Mutations in a minibinder against an Acholeplasmatales flavodoxin-like protein

The target is a flavodoxin-like domain-containing protein from Acholeplasmatales.

Target sequence: MCMKKSLILYYTYDGNTEKVARIIKNQLNCDMESIKPIKEMQTKGFGKYFWGGTKVFMRKKPKLMKIVSDIPSYDVLLIGTPVWAWTMAPPIVSLLGLDSLKNKAVYFFYTHEGWPGKIEEKFQKLLNPSNQLIDSKGINRAKRTLEELEEEIVLWVQAMHL

Starting binder sequence: DEEEERAYLIEFAQDLIETYRDIYEDYRKAKASAKKDEELIAELERNIKNVKAYIRAVAKELGVPEELEKIVKEIEQ

Modelled complex:
């Protein structure tokens, strides 16, 4: 018997993307790890006020804290991001550049407050072509209750048949 | 370094301009629709304001506020 091994990799700033990741984890009973940028000299120059308002900045491809999960050992990756500046958050750009992120079945989910830009196209463009983007899901938190969002997320995950 | 930072800002400005073209096209379509979706229109207007604010901030840092403002106005026409 061959079982598909899944891993959720996500970035979250205010907890919204983490809430979605936890719903997915509960449905799949899979592994989950938060992606964290290294908190150092990333605040130099223009960018120190760019992401998250006046307080925090990251370069377009920040260095990441060590990822504990053994990415090569997984068959499926579920990658999550908040939508920042109508694109994926910089830590996810860095994640997509990792050598170990190859030959995976990939699902992409993103949290936003309305118009997410062309984020799915941008994600596909950055994803190493050895991977297959199976499906994407936008989670619009502007006008939905947590209960409504959870039901939508659960249905999406169930359709994956993982 | 300052050359790398400036290259980043130029790329970011280009991405923001493309984003503005995309959202303004969606806005035109929403405003022209026979069945007006007022919630969508308000959402697009909020994001139009936000994209312009980002463009202006980046233009100021690049020292080209008038050039980028001209591009914004051209997109709006």
């Amino acid at each position: 018997m061959c079982m598909k091994k899944s891993l959720i990799l996500y970035y979250t700033y205010d907890g919204n993307t983490e809430k979605v990741a936890r719903i997915i984890k509960n449905q799949l009973n899979c592994d989950m790890e938060s992606i964290k940028p290294i908190k150092e000299m990333q605040t130099k120059g223009f960018g120190k006020y760019f992401w998250g308002g006046t307080k925090v900045f990251m370069r377009k491809k920040p260095k990441l804290m060590k990822i504990v999960s053994d990415i090569p050992s997984y068959d499926v990756l579920l990658i999550g991001t908040p939508v920042w500046a109508w694109t994926m958050a910089p830590p996810i750009v860095s994640l997509l550049g990792l050598d170990s992120l190859k030959n995976k079945a990939v699902y992409f989910f993103y949290t936003h407050e309305g118009w997410p830009g062309k984020i799915e196209e941008k994600f596909q463009k950055l994803l190493n072509p050895s991977n297959q983007l199976i499906d994407s899901k936008g989670i619009n938190r502007a006008k939905r209750t947590l209960e409504e969002l959870e039901e939508e997320i659960v249905l999406w995950v169930q359709a994956m048949h993982l | 370094d300052e050359e790398e930072e400036r290259a980043y800002l130029i790329e970011f400005a280009q991405d923001l301009i493309e984003t503005y073209r995309d959202i303004y096209e969606d806005y035109r379509k929403a405003k022209a629709s026979a069945k007006k979706d007022e919630e969508l229109i308000a959402e697009l207007e909020r994001n139009i304001k936000n994209v312009k604010a980002y463009i202006r901030a980046v233009a100021k840092e690049l020292g080209v506020p008038e050039e980028l403002e001209k591009i914004v106005k051209e997109i709006e026409q």

All structures and binding outcomes here come from computational prediction, and none has been measured.

The first mutant is E5D/R46F. Binder Glu5, in helix 1, lies against target Gly45 and hydrogen bonds to the backbone of target Phe46, while binder Arg46, in helix 2, grazes target Glu113. The calculation strongly disfavors the pair, so the starting design remains the baseline. No reliable bound arrangement emerges. Aspartate is one methylene shorter and may not reach the backbone, though the new phenylalanine could also be responsible.

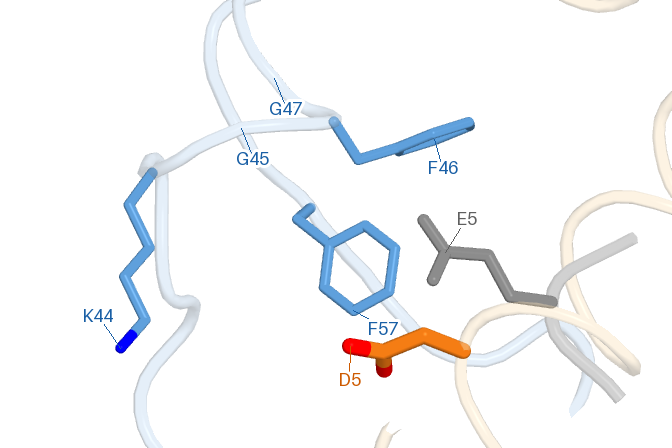
E5D near target Gly45 and Phe46, with the old side chain gray, the new one orange and target residues blue. Each close-up shows one of several predicted models, with close polar atoms joined by dashes; the discussion ignores those that don't recur across predictions.

F12L/E43A changes binder Phe12, which rests on target Trp51 and Ala85, and binder Glu43, which meets target Gly114 and hydrogen bonds to the backbone of Trp115. It is predicted to destabilize the complex severely. The binder's placement becomes uncertain, plausibly because leucine covers less surface than an aromatic ring and alanine has no side-chain hydrogen bond to offer.

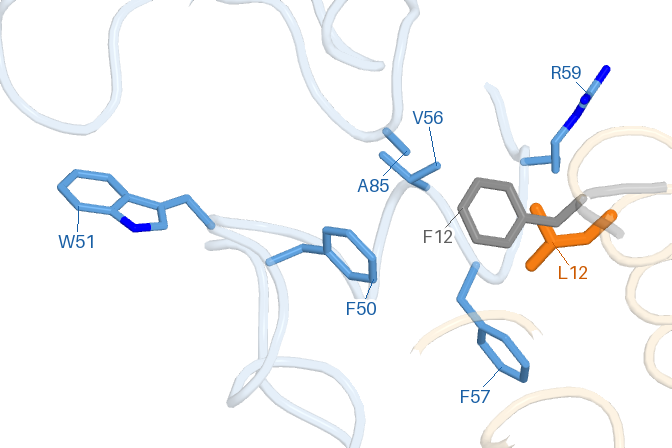
F12L beside target Phe50, Trp51 and Ala85.

In L44F/V58A, both mutations fall in helix 2, where Leu44 touches target Trp115 and binder Val58 has no persistent partner. This is expected to hurt badly. The model is too uncertain to give new contacts, but phenylalanine might crowd the tryptophan, and alanine might loosen the binder's own packing.

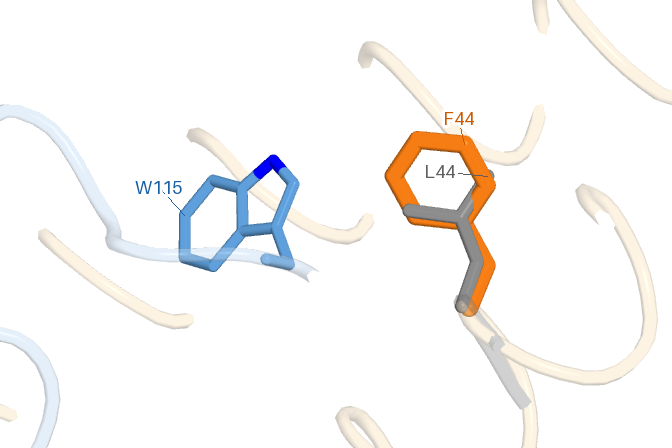
L44F overlaid on the baseline pose, with target Trp115.

E4K/Y8F alters binder Glu4, which forms a salt bridge with target Arg59, and binder Tyr8, which leans on target Lys60. The mutant is heavily disfavored by the calculation and does not dock convincingly. Putting a positive charge opposite arginine is the obvious suspect, although loss of the tyrosine hydroxyl may contribute.

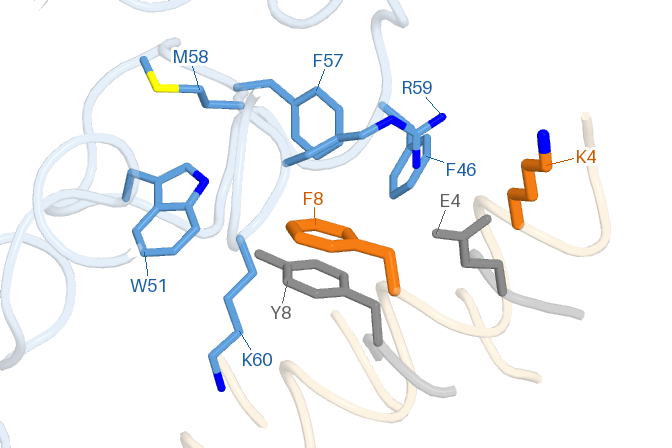
E4K and Y8F near target Trp51, Arg59 and Lys60.

E5P/I23K replaces binder Glu5, the partner of target Gly45 and Phe46, and binder Ile23, which sits against target Trp115. A large destabilization is predicted, with no trustworthy pose. Proline can distort a helix, and lysine brings charge to a hydrophobic contact, so either could explain it.

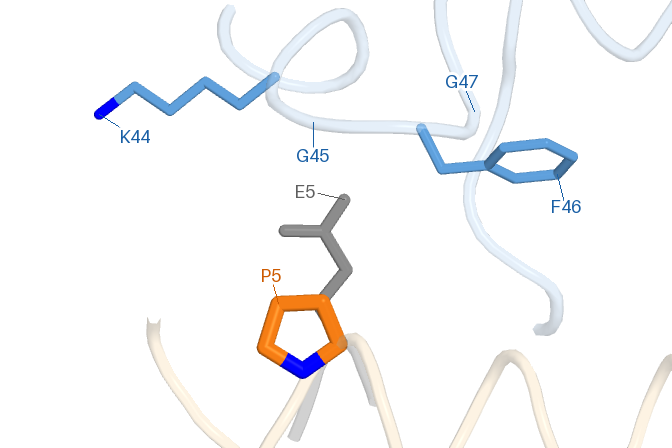
E5P overlaid on the baseline pose, near target Gly45 and Phe46.

I23L/Y54M changes the same isoleucine along with binder Tyr54, which reaches from helix 2 across target Phe50, Ala85 and Trp86. The calculation disfavors it by a wide margin and leaves the interface unresolved. Both replacements are hydrophobic, which suggests that shape matters too, whether the isoleucine's branching or the tyrosine's flat ring.

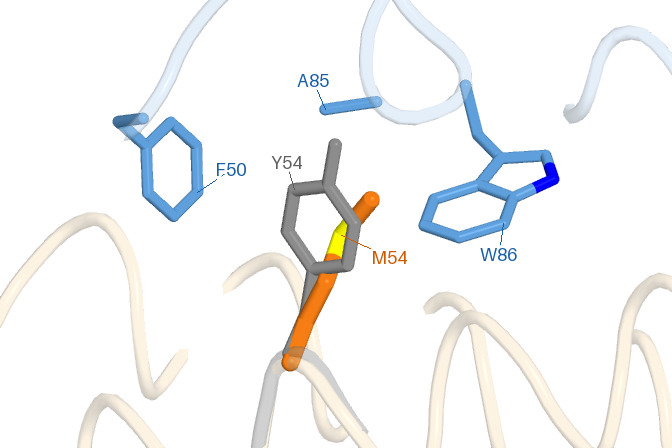
Y54M overlaid on the baseline pose, with target Phe50, Ala85 and Trp86.

Y8F/Y54G replaces two binder tyrosines, one on target Lys60 and the other on target Phe50, Ala85 and Trp86. It is expected to hurt greatly, and no dependable complex is found. Glycine removes a broad contact and is a poor helix former, making it a likely cause, but Y8F has not been tested alone.

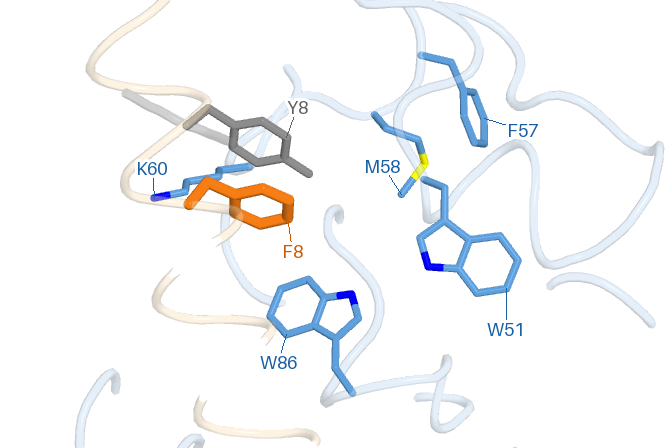
Y8F with target Trp51, Phe57, Met58 and Lys60.

T19A/Y54M pairs the methionine at binder position 54 with a shortening of binder Thr19, which touches both Trp86 and Trp115 of the target. The complex is predicted to be far less stable, and its geometry is unclear. Both original residues contact target Trp86, so the mutant may leave that ring poorly covered.

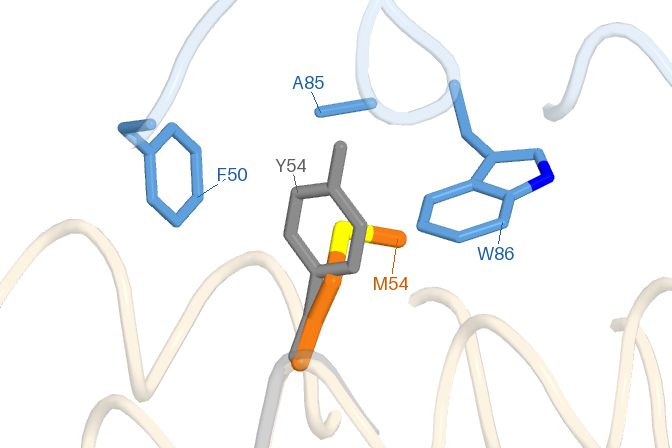
Y54M placed on the baseline pose beside target Phe50, Ala85 and Trp86.

N47D/A57I involves binder Asn47, which hydrogen bonds to target Trp86, and binder Ala57, which makes no regular target contact. The calculation strongly disfavors it and cannot settle on a pose. Aspartate keeps the shape of asparagine, but its charge may be costly to bury. The added bulk at position 57 is another possibility.

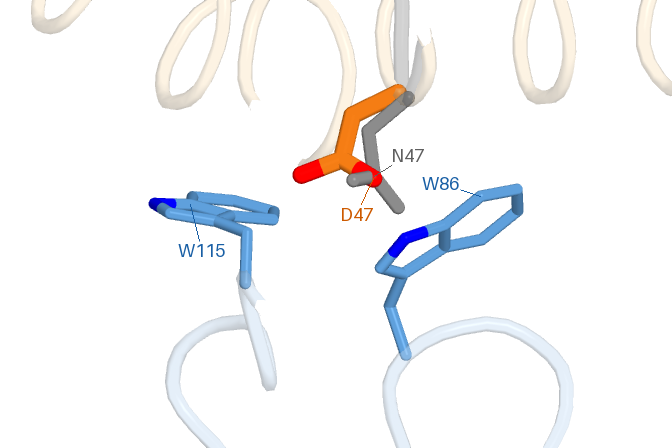
N47D overlaid on the baseline pose, with target Trp86 and Trp115.

N47G/V51A changes that asparagine and binder Val51, which presses on target Trp86 from one helical turn along. This is predicted to destabilize the complex sharply. There is no credible model to inspect, but removing a hydrogen bond and trimming a hydrophobic neighbor probably dismantles much of the tryptophan's seat.

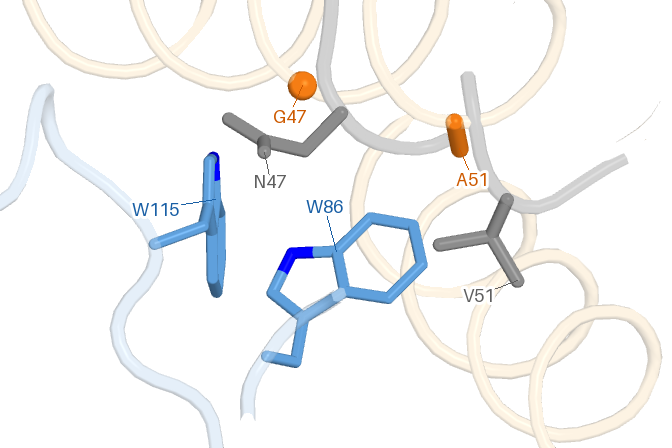
N47G and V51A beside target Trp86 and Trp115.

E39R/E61R reverses two binder charges: Glu39 pairs with target Lys143, and binder Glu61 lies against target Phe46. It is expected to hurt severely, and the binding mode is left undefined. Repulsion between the new Arg39 and the target lysine is a reasonable guess.

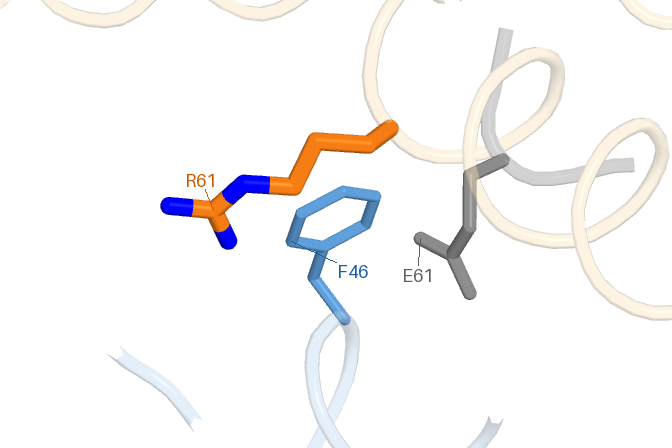
E61R next to target Phe46.

Y8D/D22M swaps out binder Tyr8, on target Lys60, and binder Asp22, on target Trp115 and Lys118. The calculation heavily disfavors the pair, giving no reliable contacts. An aspartate might attract the target's Lys60, but any such benefit seems outweighed by losing the ring, the acid at position 22, or both.

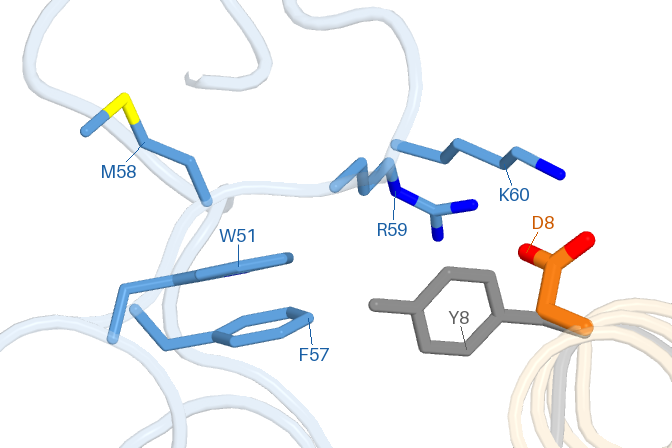
Y8D overlaid on the baseline pose, near target Arg59 and Lys60.

N47I/A57I puts isoleucine in place of binder Asn47, the hydrogen-bond partner of target Trp86, and of the noncontacting binder Ala57. Marked destabilization is predicted, again without a clear pose. The results with aspartate, glycine and isoleucine all fit a need for a neutral amide at position 47, although each came with a second mutation.

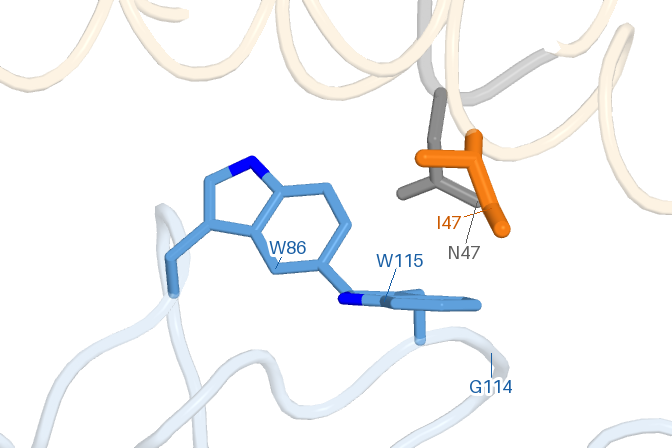
N47I with target Trp86, Gly114 and Trp115.

E18Q/L40W changes binder Glu18 in helix 1 and Leu40 in helix 2, neither of which consistently touches the target. The mutant is favored by the calculation and becomes the baseline. Binder Trp40 now lies against target Trp115, while binder Gln18 remains without a steady partner. The large indole probably spans a gap that leucine could not, though removing the charge at position 18 may also help.

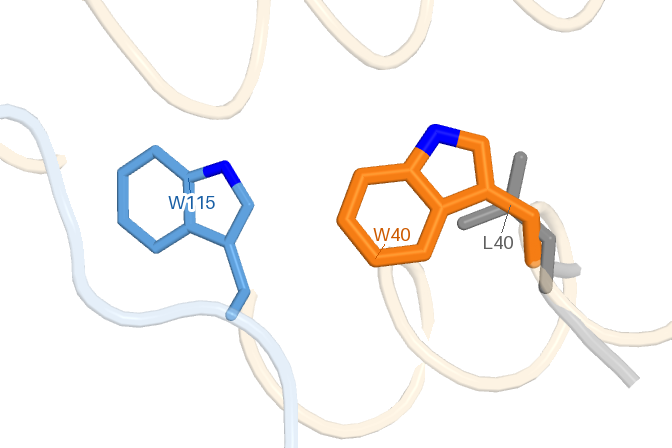
L40W beside target Trp115.

On this background, Y8V/T19F replaces binder Tyr8, now touching target Phe46, Trp51 and Lys60, and binder Thr19, which contacts target Trp86 and Trp115. It is expected to hurt badly, and the docking becomes unreliable. Valine may be too short at position 8. With both alanine and phenylalanine appearing in disfavored pairs, position 19 may need something close to threonine in size.

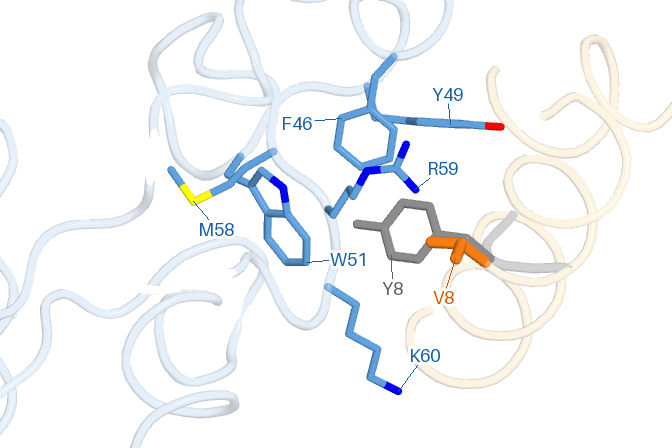
Y8V overlaid on the baseline pose, with target Phe46, Trp51 and Lys60.

D22N/E61D neutralizes binder Asp22, against target Trp115 and Lys118, and shortens binder Glu61, which in this baseline only brushes target Tyr49. It is predicted to destabilize the complex greatly, leaving no well-defined interface. Since position 61 contributes so little contact, lost attraction to the target lysine seems the likelier cause, which would also fit D22M.

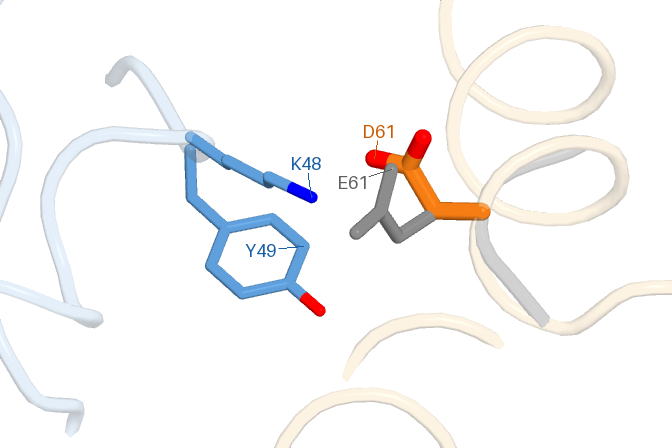
E61D overlaid on the baseline pose, near target Lys48 and Tyr49.

E43T/N50K alters binder Glu43, resting on target Gly114, and binder Asn50, resting on target Trp86. The pair is predicted to stabilize the complex, and both mutations are carried forward. Thr43 and Lys50 keep the same partners, so the contacts do not explain the gain. Evidently glutamate is not required at position 43 in this background.

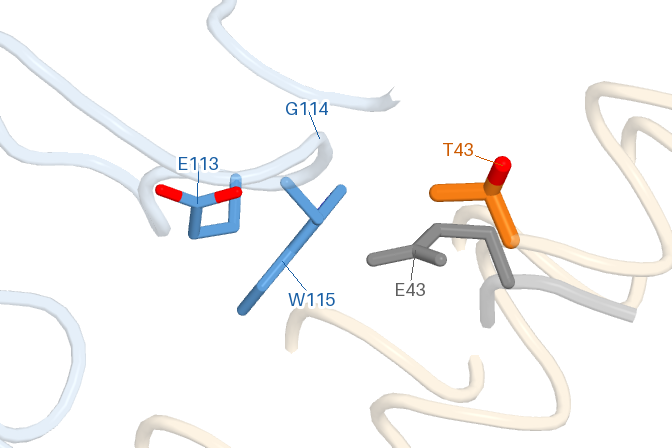
E43T with target Glu113, Gly114 and Trp115.

I23V/Y24I changes neighbors in helix 1, where Ile23 contacts target Trp115 and binder Tyr24 has no lasting target contact. It is expected to help, and it becomes the baseline. Val23 stays on the tryptophan and Ile24 stays out of the interface. Elsewhere, binder Asp15 gains a salt bridge to target Lys122 and binder Tyr54 reaches target Tyr49, while binder Glu11 gives up its packing against target Lys60. These distant changes suggest that the helices settle a little differently, through either mutation or both.

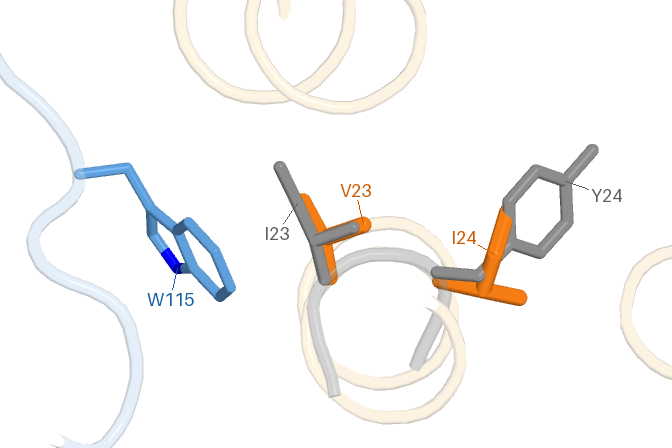
I23V and Y24I with target Trp115.

Y8Q/K50N replaces binder Tyr8, on target Lys60, and returns binder Lys50, on target Trp86, to asparagine. The calculation finds it essentially neutral, so the baseline stands. Binder Gln8 only skims target Phe46, Arg59 and Lys60, and binder Asn50 keeps the tryptophan contact. The bridge from binder Glu39 to target Lys143 disappears, as does the contact of binder Tyr54 with target Tyr49. Unless the mutations offset each other, neither Tyr8 nor Lys50 is essential here, which hints that E43T mattered more in the earlier pair.

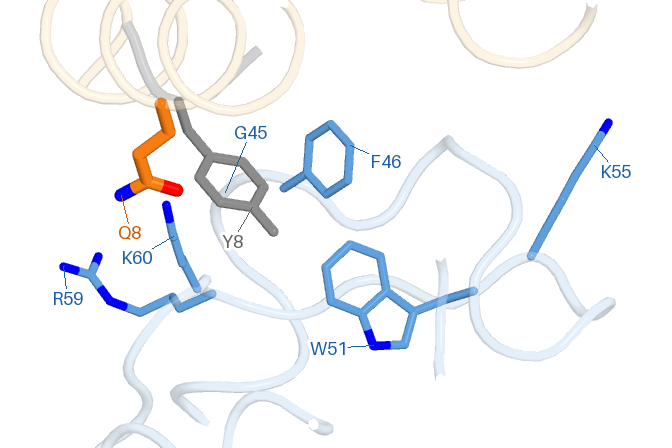
Y8Q near target Phe46, Arg59 and Lys60.

The best design overall carries E18Q/I23V/Y24I/L40W/E43T/N50K. The calculation favors it by a large margin over the start and models its interface with confidence.

Final binder sequence: DEEEERAYLIEFAQDLIQTYRDVIEDYRKAKASAKKDEEWIATLERNIKKVKAYIRAVAKELGVPEELEKIVKEIEQ

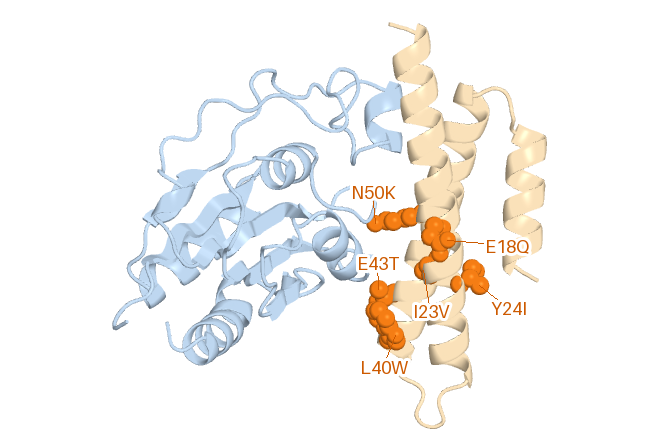
The final complex, with the target pale blue, the binder pale orange and side chains that differ from the start as orange spheres.

The predictions favor a binder whose two helices fit closely around target Trp86 and Trp115. The first ring is held by binder Leu16, Thr19, Lys50, Val51 and Tyr54, with a hydrogen bond from Asn47. The second is surrounded by binder Thr19, Asp22, Val23, Trp40, Leu44 and Asn47, with a hydrogen bond from Asp26. The preferred pattern is a large aromatic at 40, compact branched side chains at 19, 23 and 43, and a neutral amide at 47. Aromatics also appear to suit binder positions 12 and 54, which cover target Phe50 and Ala85.

Around this center, the predictions favor acids facing the target's basic residues: binder Glu4, Glu11, Asp15, Asp22 and Glu39 meet target Arg59, Lys60, Lys122, Lys118 and Lys143, respectively, although the last pairing seems dispensable. Binder positions 8 and 50 allow some latitude, accepting glutamine and asparagine together. The calculations argue against reversing the interface acids, neutralizing Asp22, removing the rings at 12 or 54, replacing Asn47, adding bulk at 19 or 44, and putting proline or glycine in the helices. Because every mutant carries two mutations, each of these single-position preferences remains an inference.